# Substitutions in a minibinder against UPF0125 protein AM305_10801

The target was UPF0125 protein AM305_10801 from Actinobacillus.

Target sequence: MSEKIIVEVAYAYPNRFFLKKIELDESTSIQNVILKSGILEKYTEIDLRENKIGIFSRPAKLTDMVEHGDRIEIYRPLLADPKEIRRKRAAEQAAKEK

Starting binder sequence: SLDEIRRESEGFVERAKRIVAGLRKDPGSEELREGFIHLAVMVMNNVLALLDDPAMKAIYDQLLDLNPQQRRITQ

In silico complex, binder last:
């Protein structure tokens, strides 16, 4: 008796919103679900090395395995470039050490 | 501005509270469920952008309390 696993992938802008259900024959990683969803082709700005992700608004890892009913959330960085945020923090730490 | 992001996020949570109340009366409403998910992800986008802000941490806690489909079973 094979039970299907249905999970969701969500990604939001203020005025539009990606939400897609993905049917799986068995549990797999969050990363694989995101790849199967087609979201990376639709939103080329998403970089799984940079964007934070979660399940039901709690932090998660790309290597975590999904369960039936999970909602994977990919978060959009709103304060512009993540590299700029990193540079600010690196500069702040460097100033304290030098 | 930071105050605008805080106000926006508080507004999203207030709308999400109304959606959760609606879901108690109509639990099968896909329209309400999708509206909640949209607002939740928008709040999380703002929360992650404003690391260490106590007001954003409070907003995050409110969102977690509201999540009507929270079924990560390990807890």

Every structure and outcome described here reflects a computed view of the interface rather than a laboratory measurement.

## Step 1: L63Q and R72A

Following L63Q and R72A, the binder was predicted to bind less tightly than the starting design, which remained the reference. In its third helix, L63 had rested against target S57, while R72 had only grazed target I55, F56 and D64. Neither replacement kept a steady contact. The pose shifted, and binder Q70 lost its hydrogen bond to target R58. This step could not separate the two substitutions.

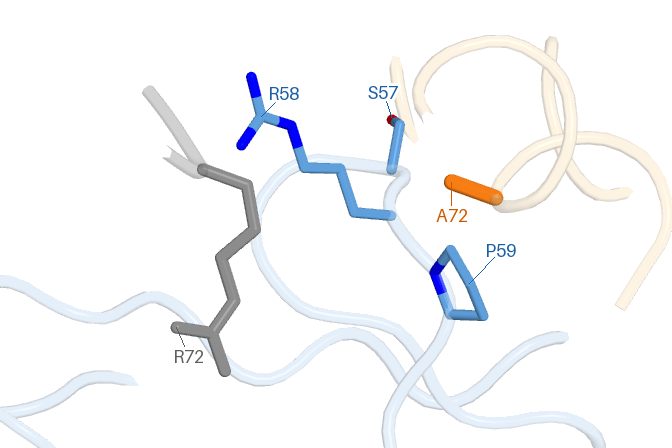
R72A near target S57, R58 and P59, with the old binder laid onto the new pose; in close-ups the old side chain is gray, the new one orange and target residues blue. Here and below, any dashes link polar atoms that lie close in one sampled model; some don't hold up in repeat predictions, and the text doesn't count them.

## Step 2: L63S

L63S amounted to a predicted setback. The short, polar serine gave up leucine's contact with target S57, and again the pose moved and binder Q70 lost its bond to target R58. A new salt bridge between binder E8 and target R76 evidently did not compensate. Leucine's nonpolar bulk probably helped to seat the third helix.

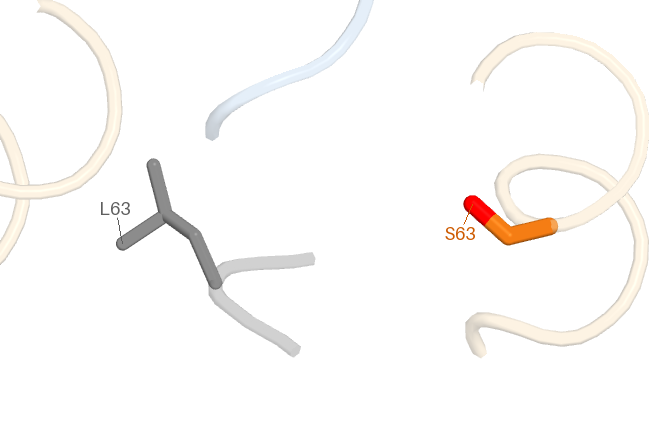
L63S, with the old binder laid onto the new pose and no target residue close enough to draw.

## Step 3: M44W

Introducing M44W lowered predicted binding. Methionine, in the second helix, had lain against target S57 and Y75. Tryptophan kept both contacts and added a hydrogen bond to the S57 backbone, but binder N45 lost its bond to the backbone of target A12, and binder L48 left target K52. The large, rigid ring may have fitted only at its neighbors' expense.

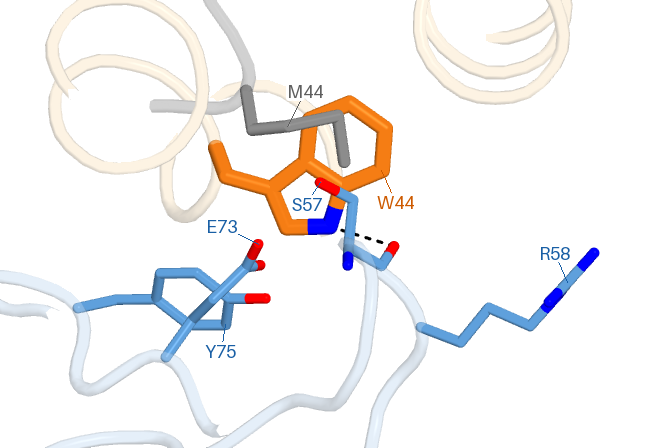
M44W with target S57, R58, E73 and Y75.

## Step 4: M44F

Following M44F, the binder was expected to hold the target less tightly. Phenylalanine also preserved methionine's contacts with target S57 and Y75, yet binder N45 again lost its bond to target A12, and binder L48 parted from target K52 and Y75. The similar losses with both aromatics suggested that this site suited a flexible chain.

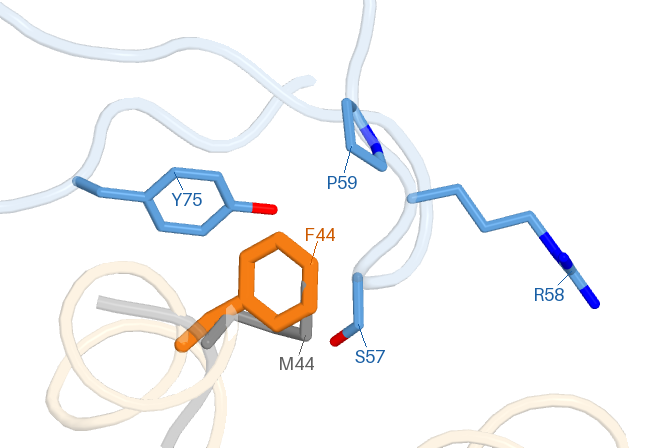
M44F with target S57, R58, P59 and Y75, the old binder laid onto the new pose.

## Step 5: A16M

A16M was a predicted improvement and was carried forward in the new reference. Neither alanine nor methionine at this first-helix position touched the target steadily, so the contacts did not explain the gain. Altered packing within the binder was one possibility.

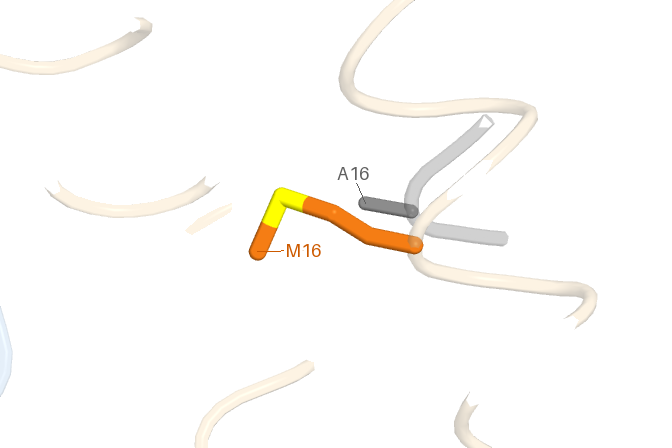
A16M, with no target residue close enough to draw.

## Step 6: I73V

Introducing I73V sharply lowered predicted binding. Isoleucine, late in the third helix, had lain against target I55, whereas valine, one carbon smaller, made no steady contact. The pose shifted, and binder Y60, L63 and L64 all lost interactions with target S57. A small hydrophobic contact therefore appeared to steady much of the helix.

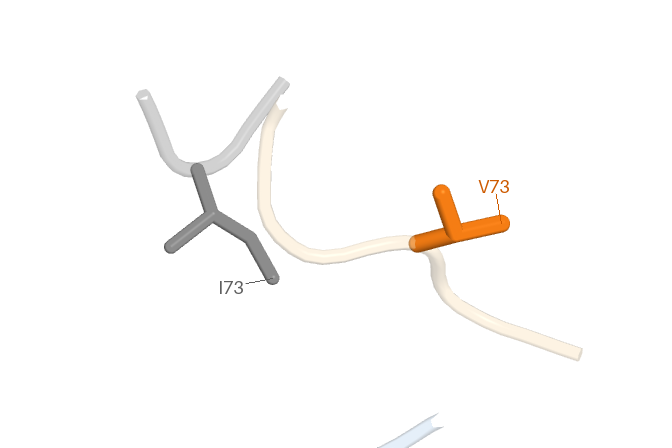
I73V, with the old binder laid onto the new pose and no target residue close enough to draw.

## Step 7: Q70F

Following Q70F, the binder was predicted to bind more tightly, and this variant became the reference. By this stage the third-helix glutamine only brushed target R58, and phenylalanine made similarly faint contact with target R71. Aromatic rings can stack against arginine, but so slight a contact did not establish the cause.

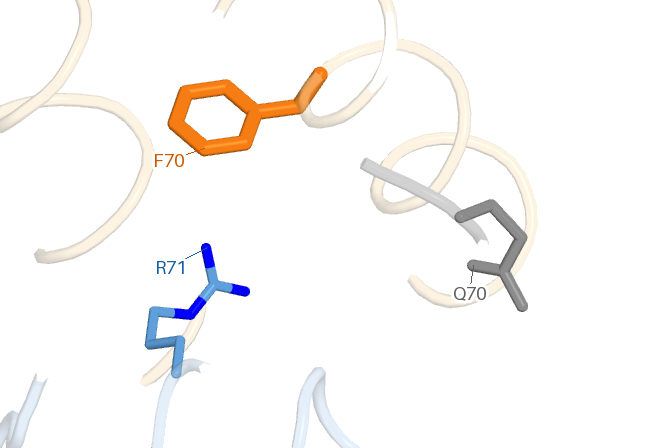
Q70F with target R71, the old binder laid onto the new pose.

## Step 8: R71P

R71P represented a large predicted setback. The binder's arginine had lain against target F56, and proline made no steady contact. The pose changed, separating binder Y60 from target S57 and breaking the bond from binder H38 to the backbone of target Y13. Because proline cannot donate a backbone hydrogen bond, it may also have distorted the third helix.

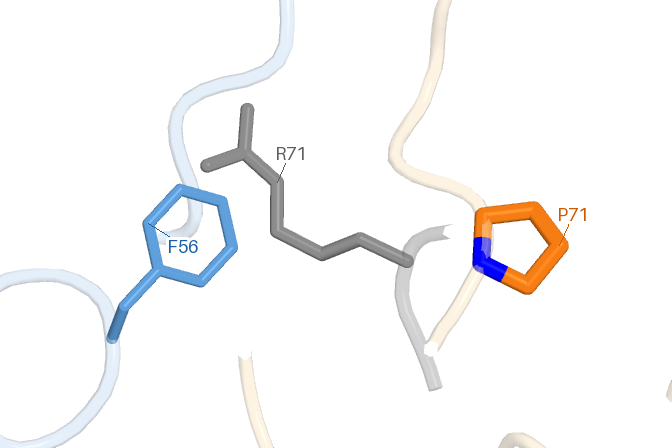
Binder substitution R71P with target F56.

## Step 9: R33D

Introducing R33D greatly reduced predicted binding. This second-helix arginine had formed a salt bridge with target E8, despite lying near the like-charged target K21. With aspartate, the complex could not be modelled confidently. A short acidic side chain would be expected to remove the bridge and repel E8.

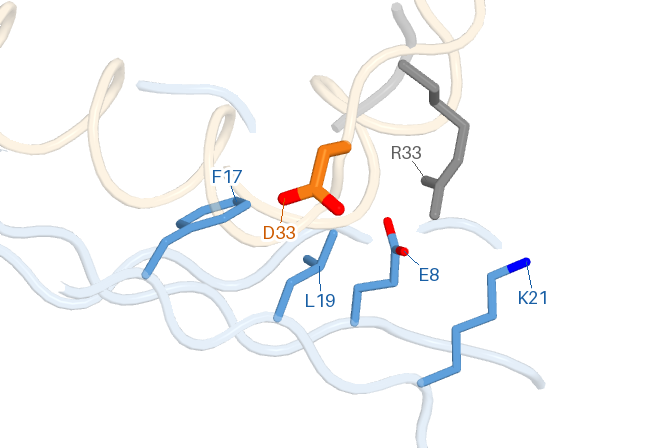
R33D with target E8, F17, L19 and K21, the variant laid onto the earlier design's pose.

## Step 10: R33H and F70Q

Following R33H and F70Q, the binder was predicted to bind about as tightly as the reference, which was retained. H33 replaced arginine's salt bridge with a hydrogen bond to target E8. The restored Q70 hydrogen-bonded to target R71, which phenylalanine had only skimmed. Histidine thus seemed a workable partner for E8, although opposing effects of the two substitutions could have cancelled.

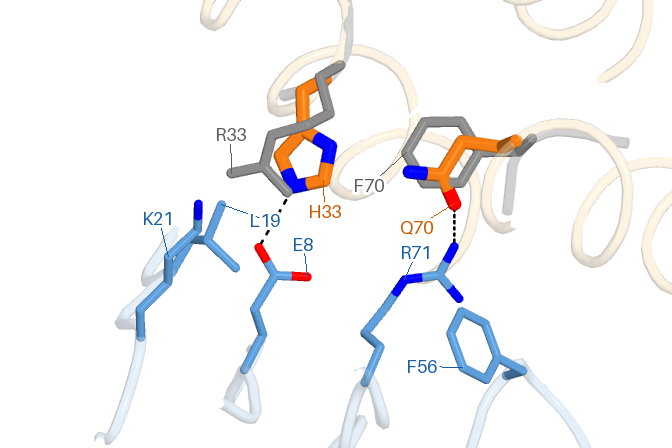
R33H and F70Q with target E8, L19, K21, F56 and R71.

## Step 11: R33V

R33V was a major setback in the predictions and yielded no reliable binding arrangement. Valine could offer target E8 neither arginine's charge nor histidine's hydrogen bond. Since it carried no negative charge, repulsion alone seemed insufficient to account for the results at this position. E8 more probably needed a hydrogen-bond donor within reach.

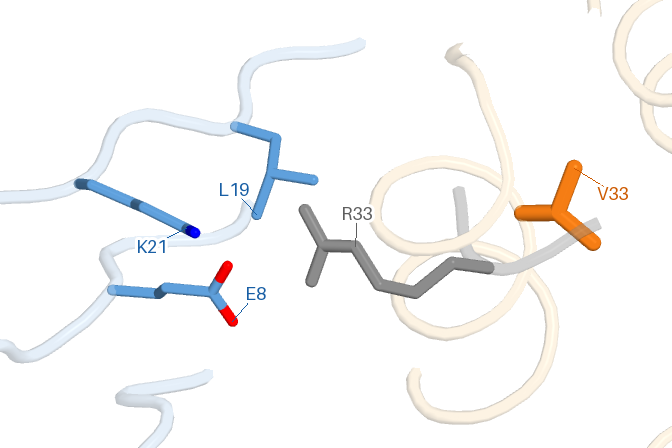
R33V with target E8, L19 and K21.

## Step 12: L63Y

Introducing L63Y markedly weakened predicted binding. Tyrosine retained leucine's packing against target S57 and added hydrogen bonds to target S57 and R71. However, binder Y60, L64 and N67 lost their packing against target S57, R58 and F56, respectively. The ring probably crowded this stretch, whereas serine and glutamine had offered too little nonpolar surface.

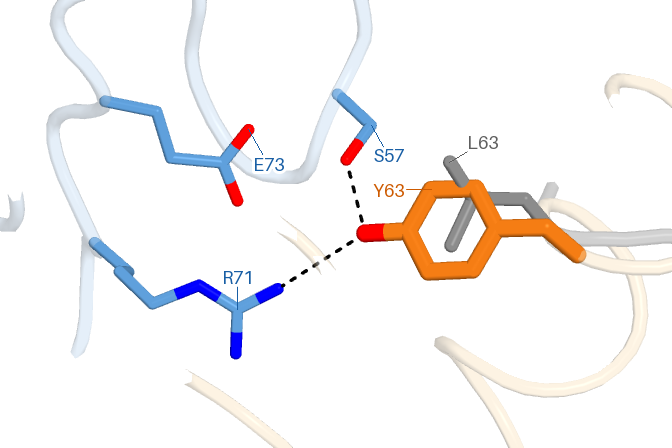
L63Y with target S57, R71 and E73.

## Step 13: F36H and Y60F

Following F36H and Y60F, the binder was expected to bind far less tightly, and its placement became uncertain. F36, in the second helix, had scarcely reached target R71. Y60, in the third, had lain against target S57 and hydrogen-bonded to its backbone. Removing the tyrosine hydroxyl could have been costly, but so could putting a polar ring at position 36, and neither substitution was tested alone.

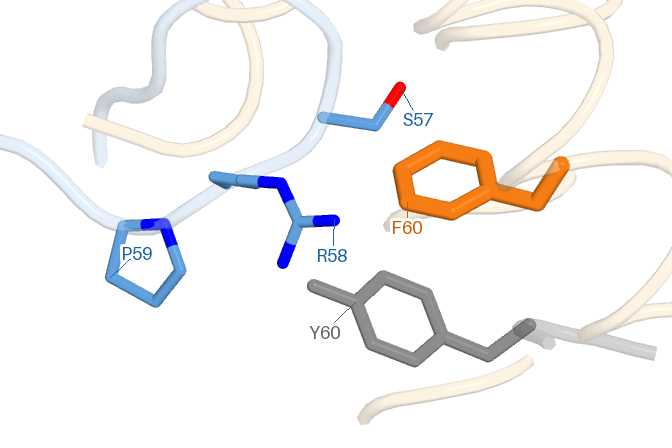
Y60F with target S57, R58 and P59, the variant laid onto the earlier design's pose.

## Step 14: N67F

N67F amounted to a severe predicted setback. From the third helix, asparagine had packed against target F56 and hydrogen-bonded to its backbone, as well as to target S57 and R71. Phenylalanine lay against F56 and S57 but formed none of these bonds, and binder L64 lost contact with S57. Nonpolar packing apparently could not replace the polar network.

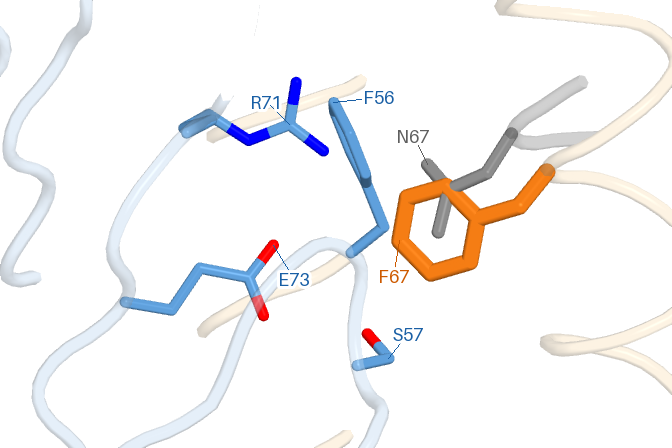
N67F with target F56, S57, R71 and E73.

## Step 15: L2G and N67H

Introducing L2G and N67H raised predicted binding, and both entered the reference. Position 2, in the first helix, had no steady target contact before or after. H67 preserved asparagine's packing against target F56 and its bonds to the F56 backbone, S57 and R71, consistent with a ring being acceptable here if it could hydrogen-bond.

In the second helix, binder L48 and A49 gained contact with target R76, and binder N45 with target Y13. Meanwhile, binder I37 left target F17, binder M42 left target A12, and binder H38 lost its bond to target Y13. The improvement could not be assigned to either substitution alone.

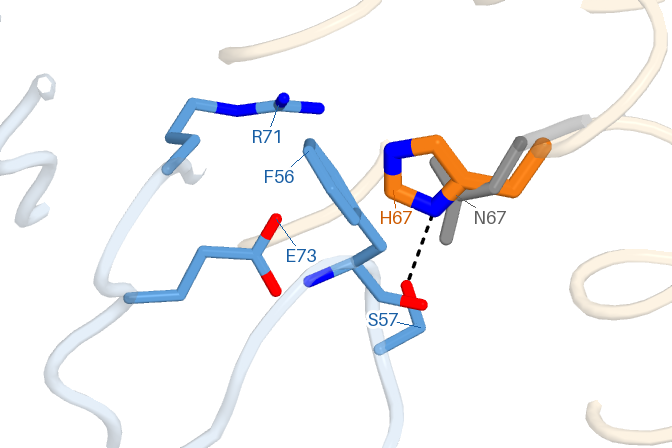
N67H with target F56, S57, R71 and E73.

## Step 16: M44G

Following M44G, the binder was predicted to bind less tightly. Glycine lost methionine's contact with target S57 and only grazed target Y75, while binder L48 separated from target K52 and R76. Glycine also tends to destabilize helices. Taken with the aromatic variants, this suggested that position 44 needed enough side chain to fill the space without a rigid ring.

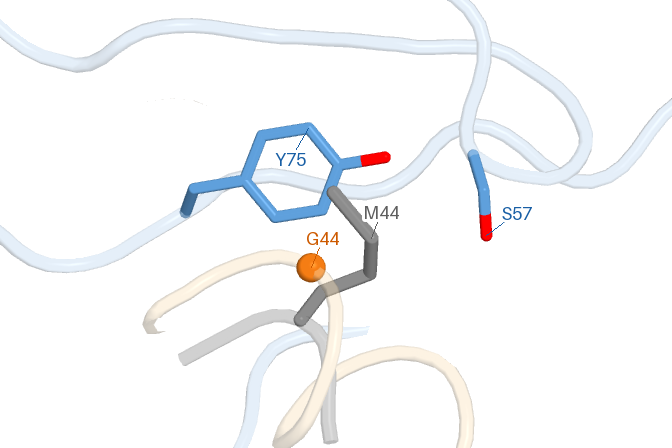
M44G with target S57 and Y75.

## Step 17: I37W

I37W was a large predicted setback. Isoleucine, in the second helix, had nestled against target L19 and R71, and with tryptophan no dependable pose emerged. The much larger side chain probably could not fit against these strand residues.

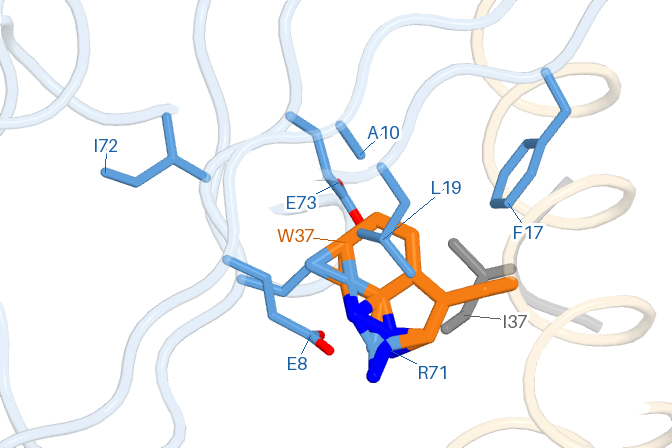
I37W with target E8, A10, F17, L19, R71, I72 and E73.

## The resulting design

The best design overall came from step 15 and carried L2G, A16M, N67H and Q70F. Its interface was modelled with confidence, and it was predicted to bind far better than the starting design.

Final binder sequence: SGDEIRRESEGFVERMKRIVAGLRKDPGSEELREGFIHLAVMVMNNVLALLDDPAMKAIYDQLLDLHPQFRRITQ

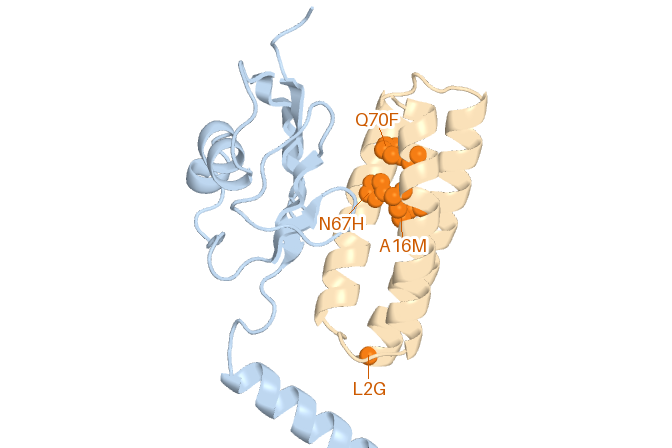
The whole final complex, with the target pale blue, the binder pale orange and side chains that differ from the start shown as orange spheres.

## What the predictions favored

Two binder helices carried the interface. In the second, the predictions favored a hydrogen-bond donor at position 33 facing target E8, either arginine or possibly histidine. They also favored compact isoleucine at 37 against target L19 and R71, and flexible methionine at 44 against target S57 and Y75. Binder V41 and L48 also packed against Y75, and binder N45 bonded to the backbones of target A12 and R76, although these three positions were never varied.

The third helix gripped the target's F56 to R58 loop. Here the predictions favored leucine at 63 and a side chain capable of hydrogen bonding, histidine or asparagine, at 67. Isoleucine at 73 was preferred to valine, and arginine at 71 to proline. Y60 bonded to the backbone of target S57, though its contribution was not isolated. Methionine at 16 and phenylalanine at 70 were favored for reasons the contacts left unclear.

The predictions argued against aspartate or valine at 33, against the bulky aromatics tried at 37, 44, 63 and 67, and against cutting back the side chains at 44, 63 and 73. An added hydrogen bond was not enough when neighboring residues lost their hold on the target.